Client: The target is an OmpA-like domain-containing protein from Romboutsia.

Target sequence: MGKIINQSIASDSYIRIEGHTDSVPMKGYFYKSNWDLSVMRASNVAQILINQAGIKGDKVSATGYGEFRPKADNSTDKGKSLNRRVDILIMNSKFNEVENNKK

Starting minibinder: SYYELIRISWSAFKYEGKDYTIIEAKLIIYDEDTGEETYTQETFYFDEDGNEISKEEYEAMGNREAADPNNKKVLLDFFREQGLIN

Co-folded model of the target and the binder:
């Protein structure tokens, strides 16, 4: 695993932040839905990266997926804990440009 | 040619009133010419102060509780100064 530790963020890298929730319905809270919560999670992380970690804002995007992209089993407490997460994707500029141009 | 994608998955739990962090770091390498995808993955566990704990210590915590993944130790010292965790 030393290989993955040596993978630092290149200056031309793009960062996509993906917010996720578990499957527990959200109602009557600060956030009106798991969609809202997931987007806000991603936004908070993006703001920290830009304002406190020096990442350029034109290199960052933030997206929420609500409960609909689980990585673990929502029927267990352990799985739900793993689904309540933020994924941070670091992409080189070539990879990001190919994906953007397809859209 | 090759493309690289790094995915950091950040989640949390609470144990005995303290917040802990789970980070899965995954390096994905995609060979565009062959279509082959390979990856390596490592999981890290951190206590409330940002000090790494062992997987065995994590697994011994029987009463882990839900927590919001809001770790603000400036995203764990900016992915531990870009060594992408440690």
């Amino acid at each position: 695993m030393g290989k993955i530790i040596n993978q630092s963020i290149a200056s031309d890298s793009y960062i996509r932040i993906e917010g996720h929730t578990d499957s527990v319905p959200m109602k009557g809270y600060f956030y009106k839905s798991n969609w809202d919560l997931s987007v806000m999670r991603a936004s908070n992380v993006a703001q920290i990266l830009i304002n406190q970690a020096g990442i350029k804002g034109d290199k960052v995007s933030a997206t929420g997926y609500g409960e609909f992209r689980p990585k673990a089993d929502n029927s267990t407490d352990k799985g739900k804990s793993l689904n309540r997460r933020v994924d941070i994707l670091i992409m080189n500029s070539k990879f990001n440009e190919v994906e953007n141009n397809k859209k | 040619s090759y493309y690289e994608l790094i995915r950091i998955s950040w989640s949390a739990f609470k144990y005995e009133g303290k917040d802990y962090t789970i980070i899965e770091a995954k390096l994905i390498i995609y060979d565009e010419d062959t279509g082959e995808e390979t990856y390596t993955q490592e999981t890290f566990y951190f206590d409330e102060d940002g000090n790494e704990i062992s997987k065995e210590e994590y697994e011994a915590m029987g009463n882990r509780e839900a927590a919001d993944p809001n770790n603000k130790k400036v995203l764990l010292d900016f992915f531990r100064e870009q060594g992408l965790i440690n």

Consultant: All structures and binding outcomes here are computed predictions, not measurements.

Client: The first variant makes the binder changes T40V and F79M. What happens?

Consultant: Thr40, in strand 3, grazes target Ile4, while Phe79, in helix 2, rests on target Ile88. The variant comes out ahead in the prediction and becomes the template. The pose shifts: Val40 has no lasting contact, Met79 reaches target Leu49 as well as Ile88, and binder Trp10 settles against target Val45 and Val86. Flexible methionine may fit this hydrophobic patch better, though neither change is isolated.

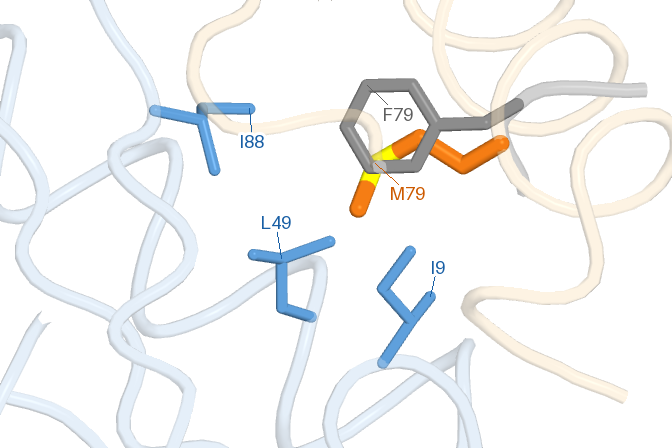
F79M is shown with the old side chain gray, the new one orange, and target Ile9, Leu49 and Ile88 blue. Throughout, dashed lines are the polar contacts of just the one model drawn; the text follows the consensus of the predictions, so the two can differ.

Client: What about E4Q and A67I on that template?

Consultant: Glu4, in strand 1, hydrogen-bonds to target Asn92, and the backbone of loop residue Ala67 to target Ser81. Predicted affinity holds level, so the template stays. Gln4 bonds to target Gln7 and the Asn92 backbone, while Ile67 only brushes target Arg84. Gains and losses may cancel.

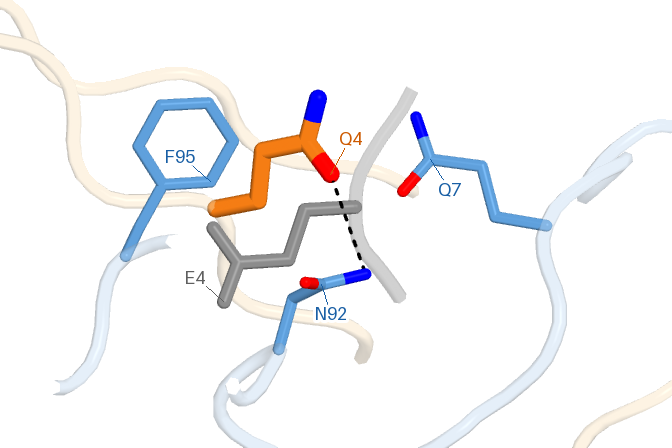
E4Q is shown with target Gln7, Asn92 and Phe95, the old binder overlaid on the new pose.

Client: And L27K with K72P?

Consultant: Leu27, in strand 2, has no stable target contact; Lys72, in helix 2, lies against target Ile48. The pair is expected to enhance affinity and joins the template. Lys27 hydrogen-bonds to target Gln7 and the Ile5 backbone, which a leucine side chain cannot do, and Pro72 keeps the Ile48 contact. Binder Glu4 gains bonds to target Gln7 and the Asn92 backbone. The added bonds or proline's rigidity could be responsible.

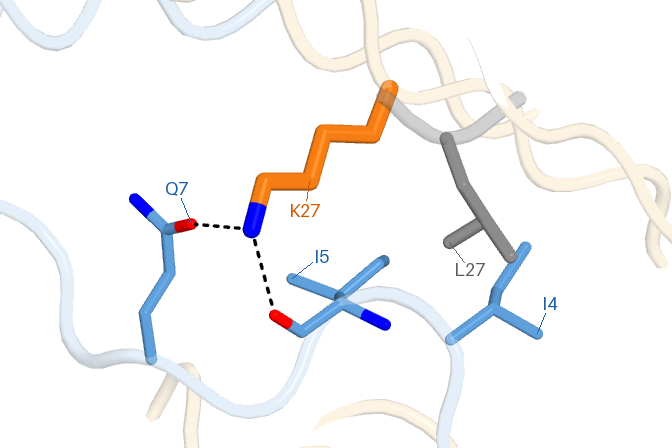
L27K is shown with target Ile4, Ile5 and Gln7.

Client: How do Y2Q and A12Q fare?

Consultant: In strand 1, Tyr2 lacks a regular partner, and Ala12's backbone bonds to target Ser81. The prediction hardly moves, and neither change is kept. Gln2 remains unengaged and Gln12 merely skims target Ser81 and Arg84, suggesting that backbone bond is dispensable.

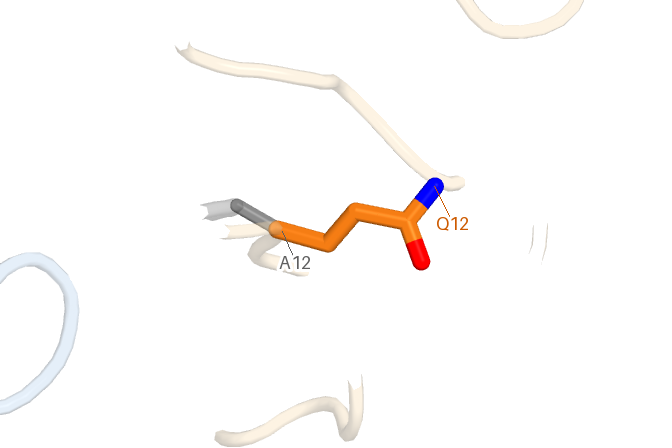
A12Q is shown, with no target residue near enough to draw.

Client: What do I6Y and I85F do?

Consultant: Ile6, in strand 1, contacts target Ile5, Gln7 and Ile90; loop residue Ile85 meets target Ala53. This variant ties with the template, which stays. Tyr6 retains the backbone pairing with target Ile90 and bonds to Asn92, while Phe85 still meets Ala53. Binder Lys27 loses its hydrogen bonds, so they may be replaceable.

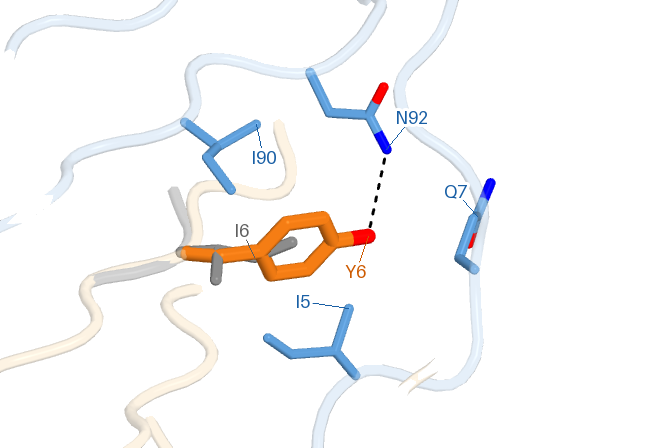
I6Y is shown with target Ile5, Gln7, Ile90 and Asn92.

Client: And A12I with E81L?

Consultant: Ala12 has its backbone bond to target Ser81, and Glu81, in helix 2, touches target Met1 and Lys3. Expected affinity is similar, leaving the template in place. Ile12 just grazes target Arg84, and Leu81 keeps only Met1. Apparently neither finds new hydrophobic surface to cover.

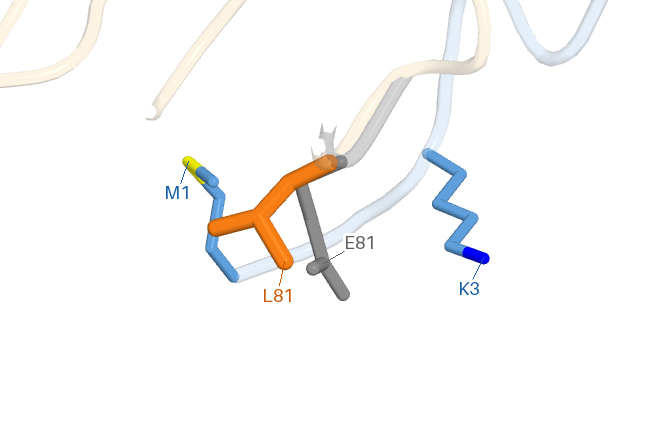
E81L is shown with target Met1 and Lys3.

Client: What about Y2W and L84T?

Consultant: Tyr2 is unengaged, but loop residue Leu84 nestles among target Ile5, Ile9 and Ile90, pairing backbones with Gln7. The prediction is a draw, so neither is adopted. Trp2 finds no partner, while Thr84 touches target Ile9 and moves its backbone bond there. A new bond from binder Arg80 to the target Gln52 backbone may offset the lost packing.

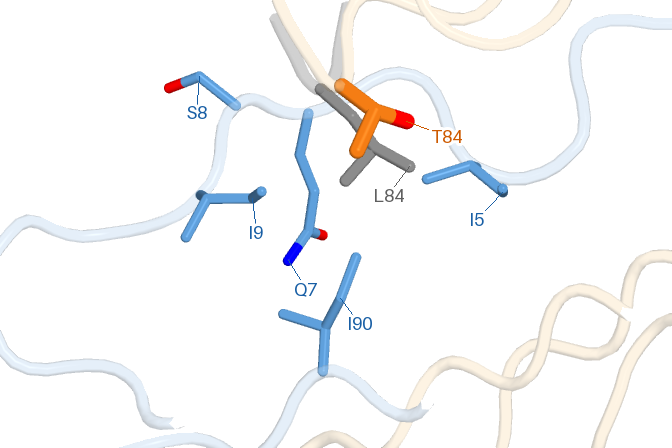
L84T is shown with target Ile5, Gln7, Ser8, Ile9 and Ile90.

Client: How about E42D and R80W?

Consultant: Glu42, in strand 3, leans on target Ile4; Arg80, in helix 2, brushes target Gln52. Little changes in the prediction, and the template stands. Asp42 still reaches Ile4, and Trp80 makes no lasting contact, so its ring probably goes unused.

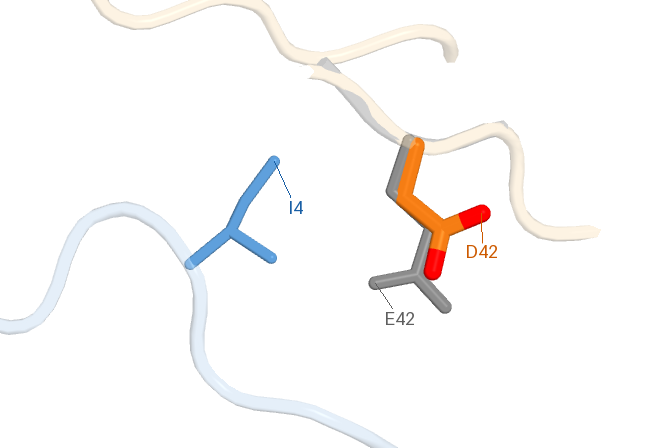
E42D is shown with target Ile4.

Client: And W10F with E42Q?

Consultant: Trp10, in strand 1, covers target Val45 and Val86, and Glu42 touches target Ile4. Modelled affinity is about equal, so the template is retained. Phe10 keeps the Val45 contact and the backbone bond to Val86, and Gln42 stays on Ile4. A smaller aromatic ring seems sufficient.

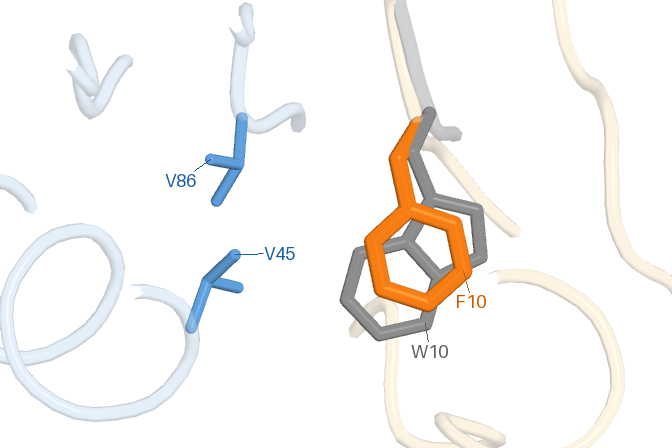
W10F is shown with target Val45 and Val86.

Client: What follows from S11A and R64F?

Consultant: Ser11, in strand 1, sits against target Arg85; loop residue Arg64 skims target Asp77 and Lys78. The variant comes out level and is set aside. Ala11 preserves the Arg85 contact, hinting that the hydroxyl is unnecessary, while Phe64 lies more firmly against Asp77 and Lys78.

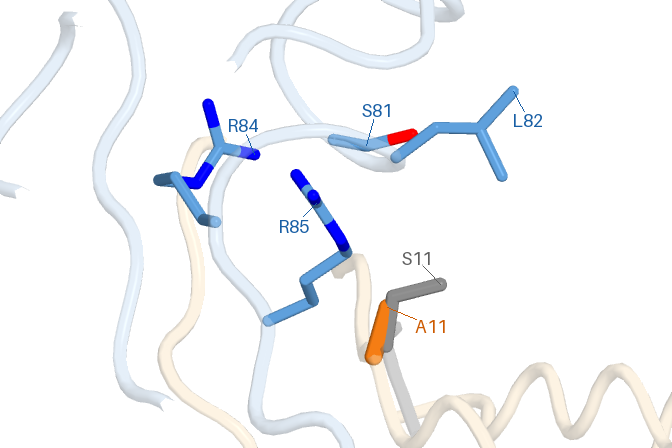
S11A is shown with target Ser81, Leu82, Arg84 and Arg85.

Client: What about E4D and A25V?

Consultant: Glu4 bonds to target Gln7 and the Asn92 backbone, and Ala25, in strand 2, touches target Ile4. This variant comes out behind in the prediction and is dropped. Asp4 loses those bonds, Val25 moves onto target Ile5, and binder Ile8 and Lys27 lose their hold on Ile5. Aspartate may be too short, or valine may crowd its neighbors.

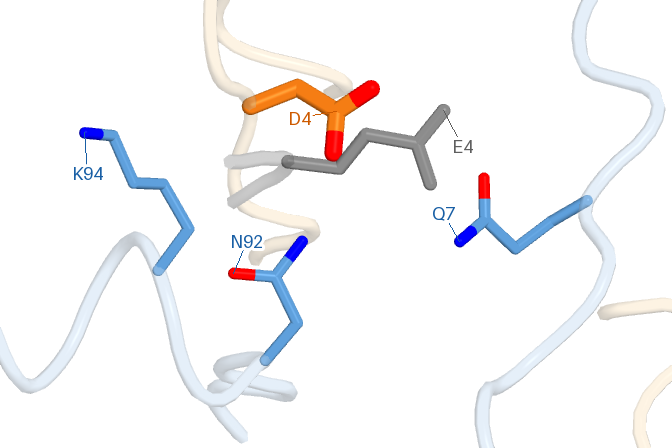
E4D is shown with target Gln7, Asn92 and Lys94.

Client: And Y58E with A66T?

Consultant: Tyr58, in helix 1, grazes target Lys78, as loop residue Ala66 does target Arg84. No real difference is predicted, and the template stays. Thr66 meets target Asp77 and Lys80. Glu58 forms no salt bridge with Lys78, perhaps being too peripheral for its charge to help.

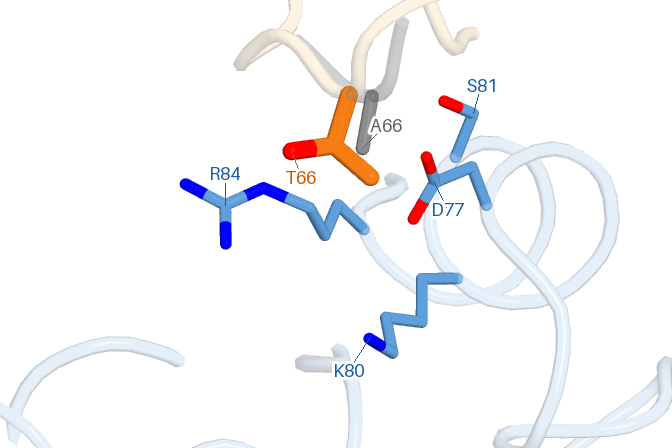
A66T is shown with target Asp77, Lys80, Ser81 and Arg84.

Client: How do Q41F and R64G fare?

Consultant: Gln41, in strand 3, lightly touches target Ile4, and Arg64 skims target Asp77 and Lys78. Predicted affinity is much the same, so neither carries forward. Phe41 and Gly64 make only glancing contacts, suggesting these positions contribute little.

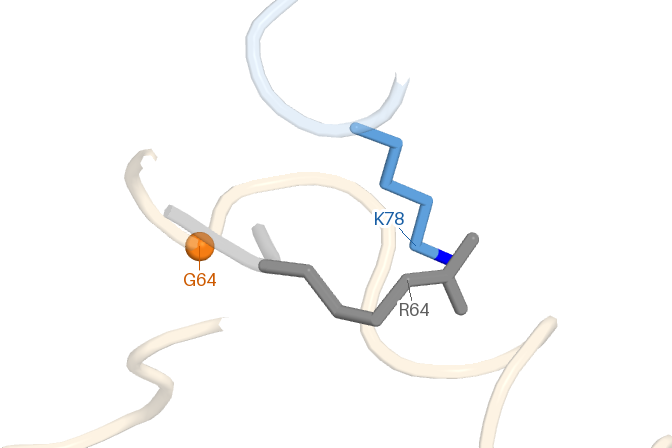
R64G is shown with target Lys78.

Client: And S9Y with S11T?

Consultant: In strand 1, Ser9 hydrogen-bonds to target Lys71 and Asp87, and Ser11 rests on target Arg85. The changes are expected to reduce affinity, so the template holds. Tyr9 lies against the same charged pair without bonding, and Thr11 adds contact with target Leu82. Losing serine's bonds is a plausible cause, but branching at position 11 could also cost.

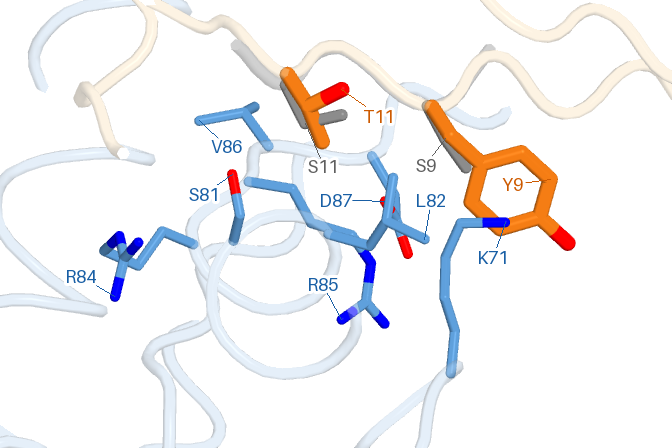
S9Y and S11T are shown with target Lys71, Ser81, Leu82, Arg84, Arg85, Val86 and Asp87.

Client: What do E4G and S11V do?

Consultant: Glu4 bonds to target Gln7 and Asn92, and Ser11 contacts target Arg85. The prediction puts this variant behind the template, which stays. Gly4 loses its bonds, and Val11 trades Arg85 for target Leu82. Glycine may loosen the strand, and valine, like threonine, may fit poorly where alanine is tolerated; their effects cannot be separated.

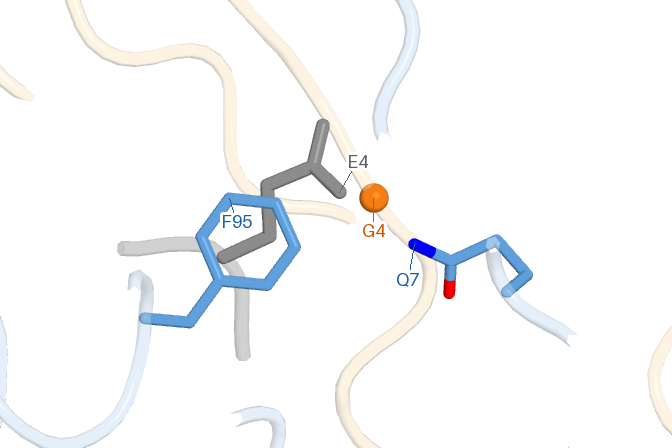
E4G is shown with target Gln7 and Phe95, the old binder overlaid on the new pose.

Client: What about E42I and Y58D?

Consultant: Glu42 leans on target Ile4, and Tyr58 grazes target Lys78. Expected affinity is essentially unchanged, and neither is kept. Ile42 and Asp58 make the same contacts, so Ile4 seems to accept varied partners at binder position 42.

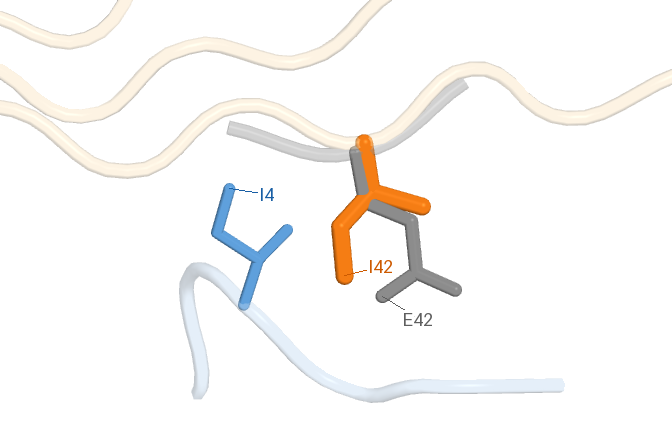
E42I is shown with target Ile4.

Client: Which design is best overall?

Consultant: The template carrying T40V, F79M, L27K and K72P, which comes out far ahead of the start in the prediction, with a confidently modelled interface.

Final sequence: SYYELIRISWSAFKYEGKDYTIIEAKKIIYDEDTGEETYVQETFYFDEDGNEISKEEYEAMGNREAADPNNPKVLLDFMREQGLIN

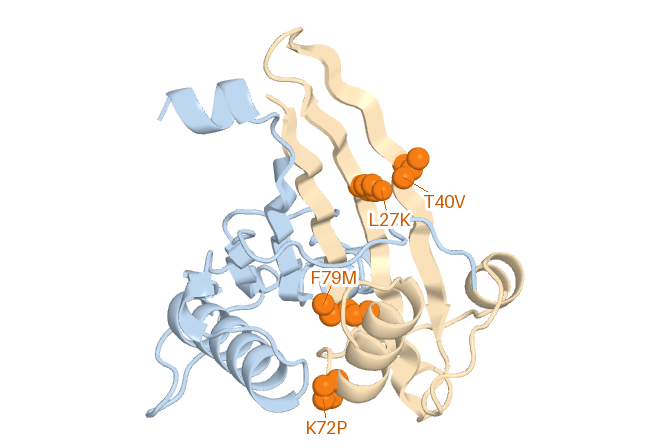
The final complex is shown with the target pale blue, the binder pale orange, and side chains differing from the start as orange spheres.

Client: What does this target want from a binder?

Consultant: The predictions favor a binder strand whose positions 4, 6, 8 and 10 pair backbones with target Asn92, Ile90, Ile88 and Val86. Along it, they favor glutamate or glutamine at 4, serine at 9, an aromatic ring at 10, and serine or alanine at 11. Complementary charges flank it: binder Arg7 meets target Glu18 and Asp87, binder Glu24 meets target Lys71, and binder Asp68 meets target Arg41 and Arg84.

They also favor nonpolar helix residues, including Pro72 and Met79, against target Ile48 and Leu49, with binder Lys27, Val40, Gln82 and Leu84 holding the target's N-terminal stretch. Changes at binder positions 2, 12, 42, 58 and 64 make little predicted difference. Because the changes come in pairs, the cautions are tentative: avoid shortening position 4, placing bulk at 9, or introducing beta-branched side chains at 11 or 25.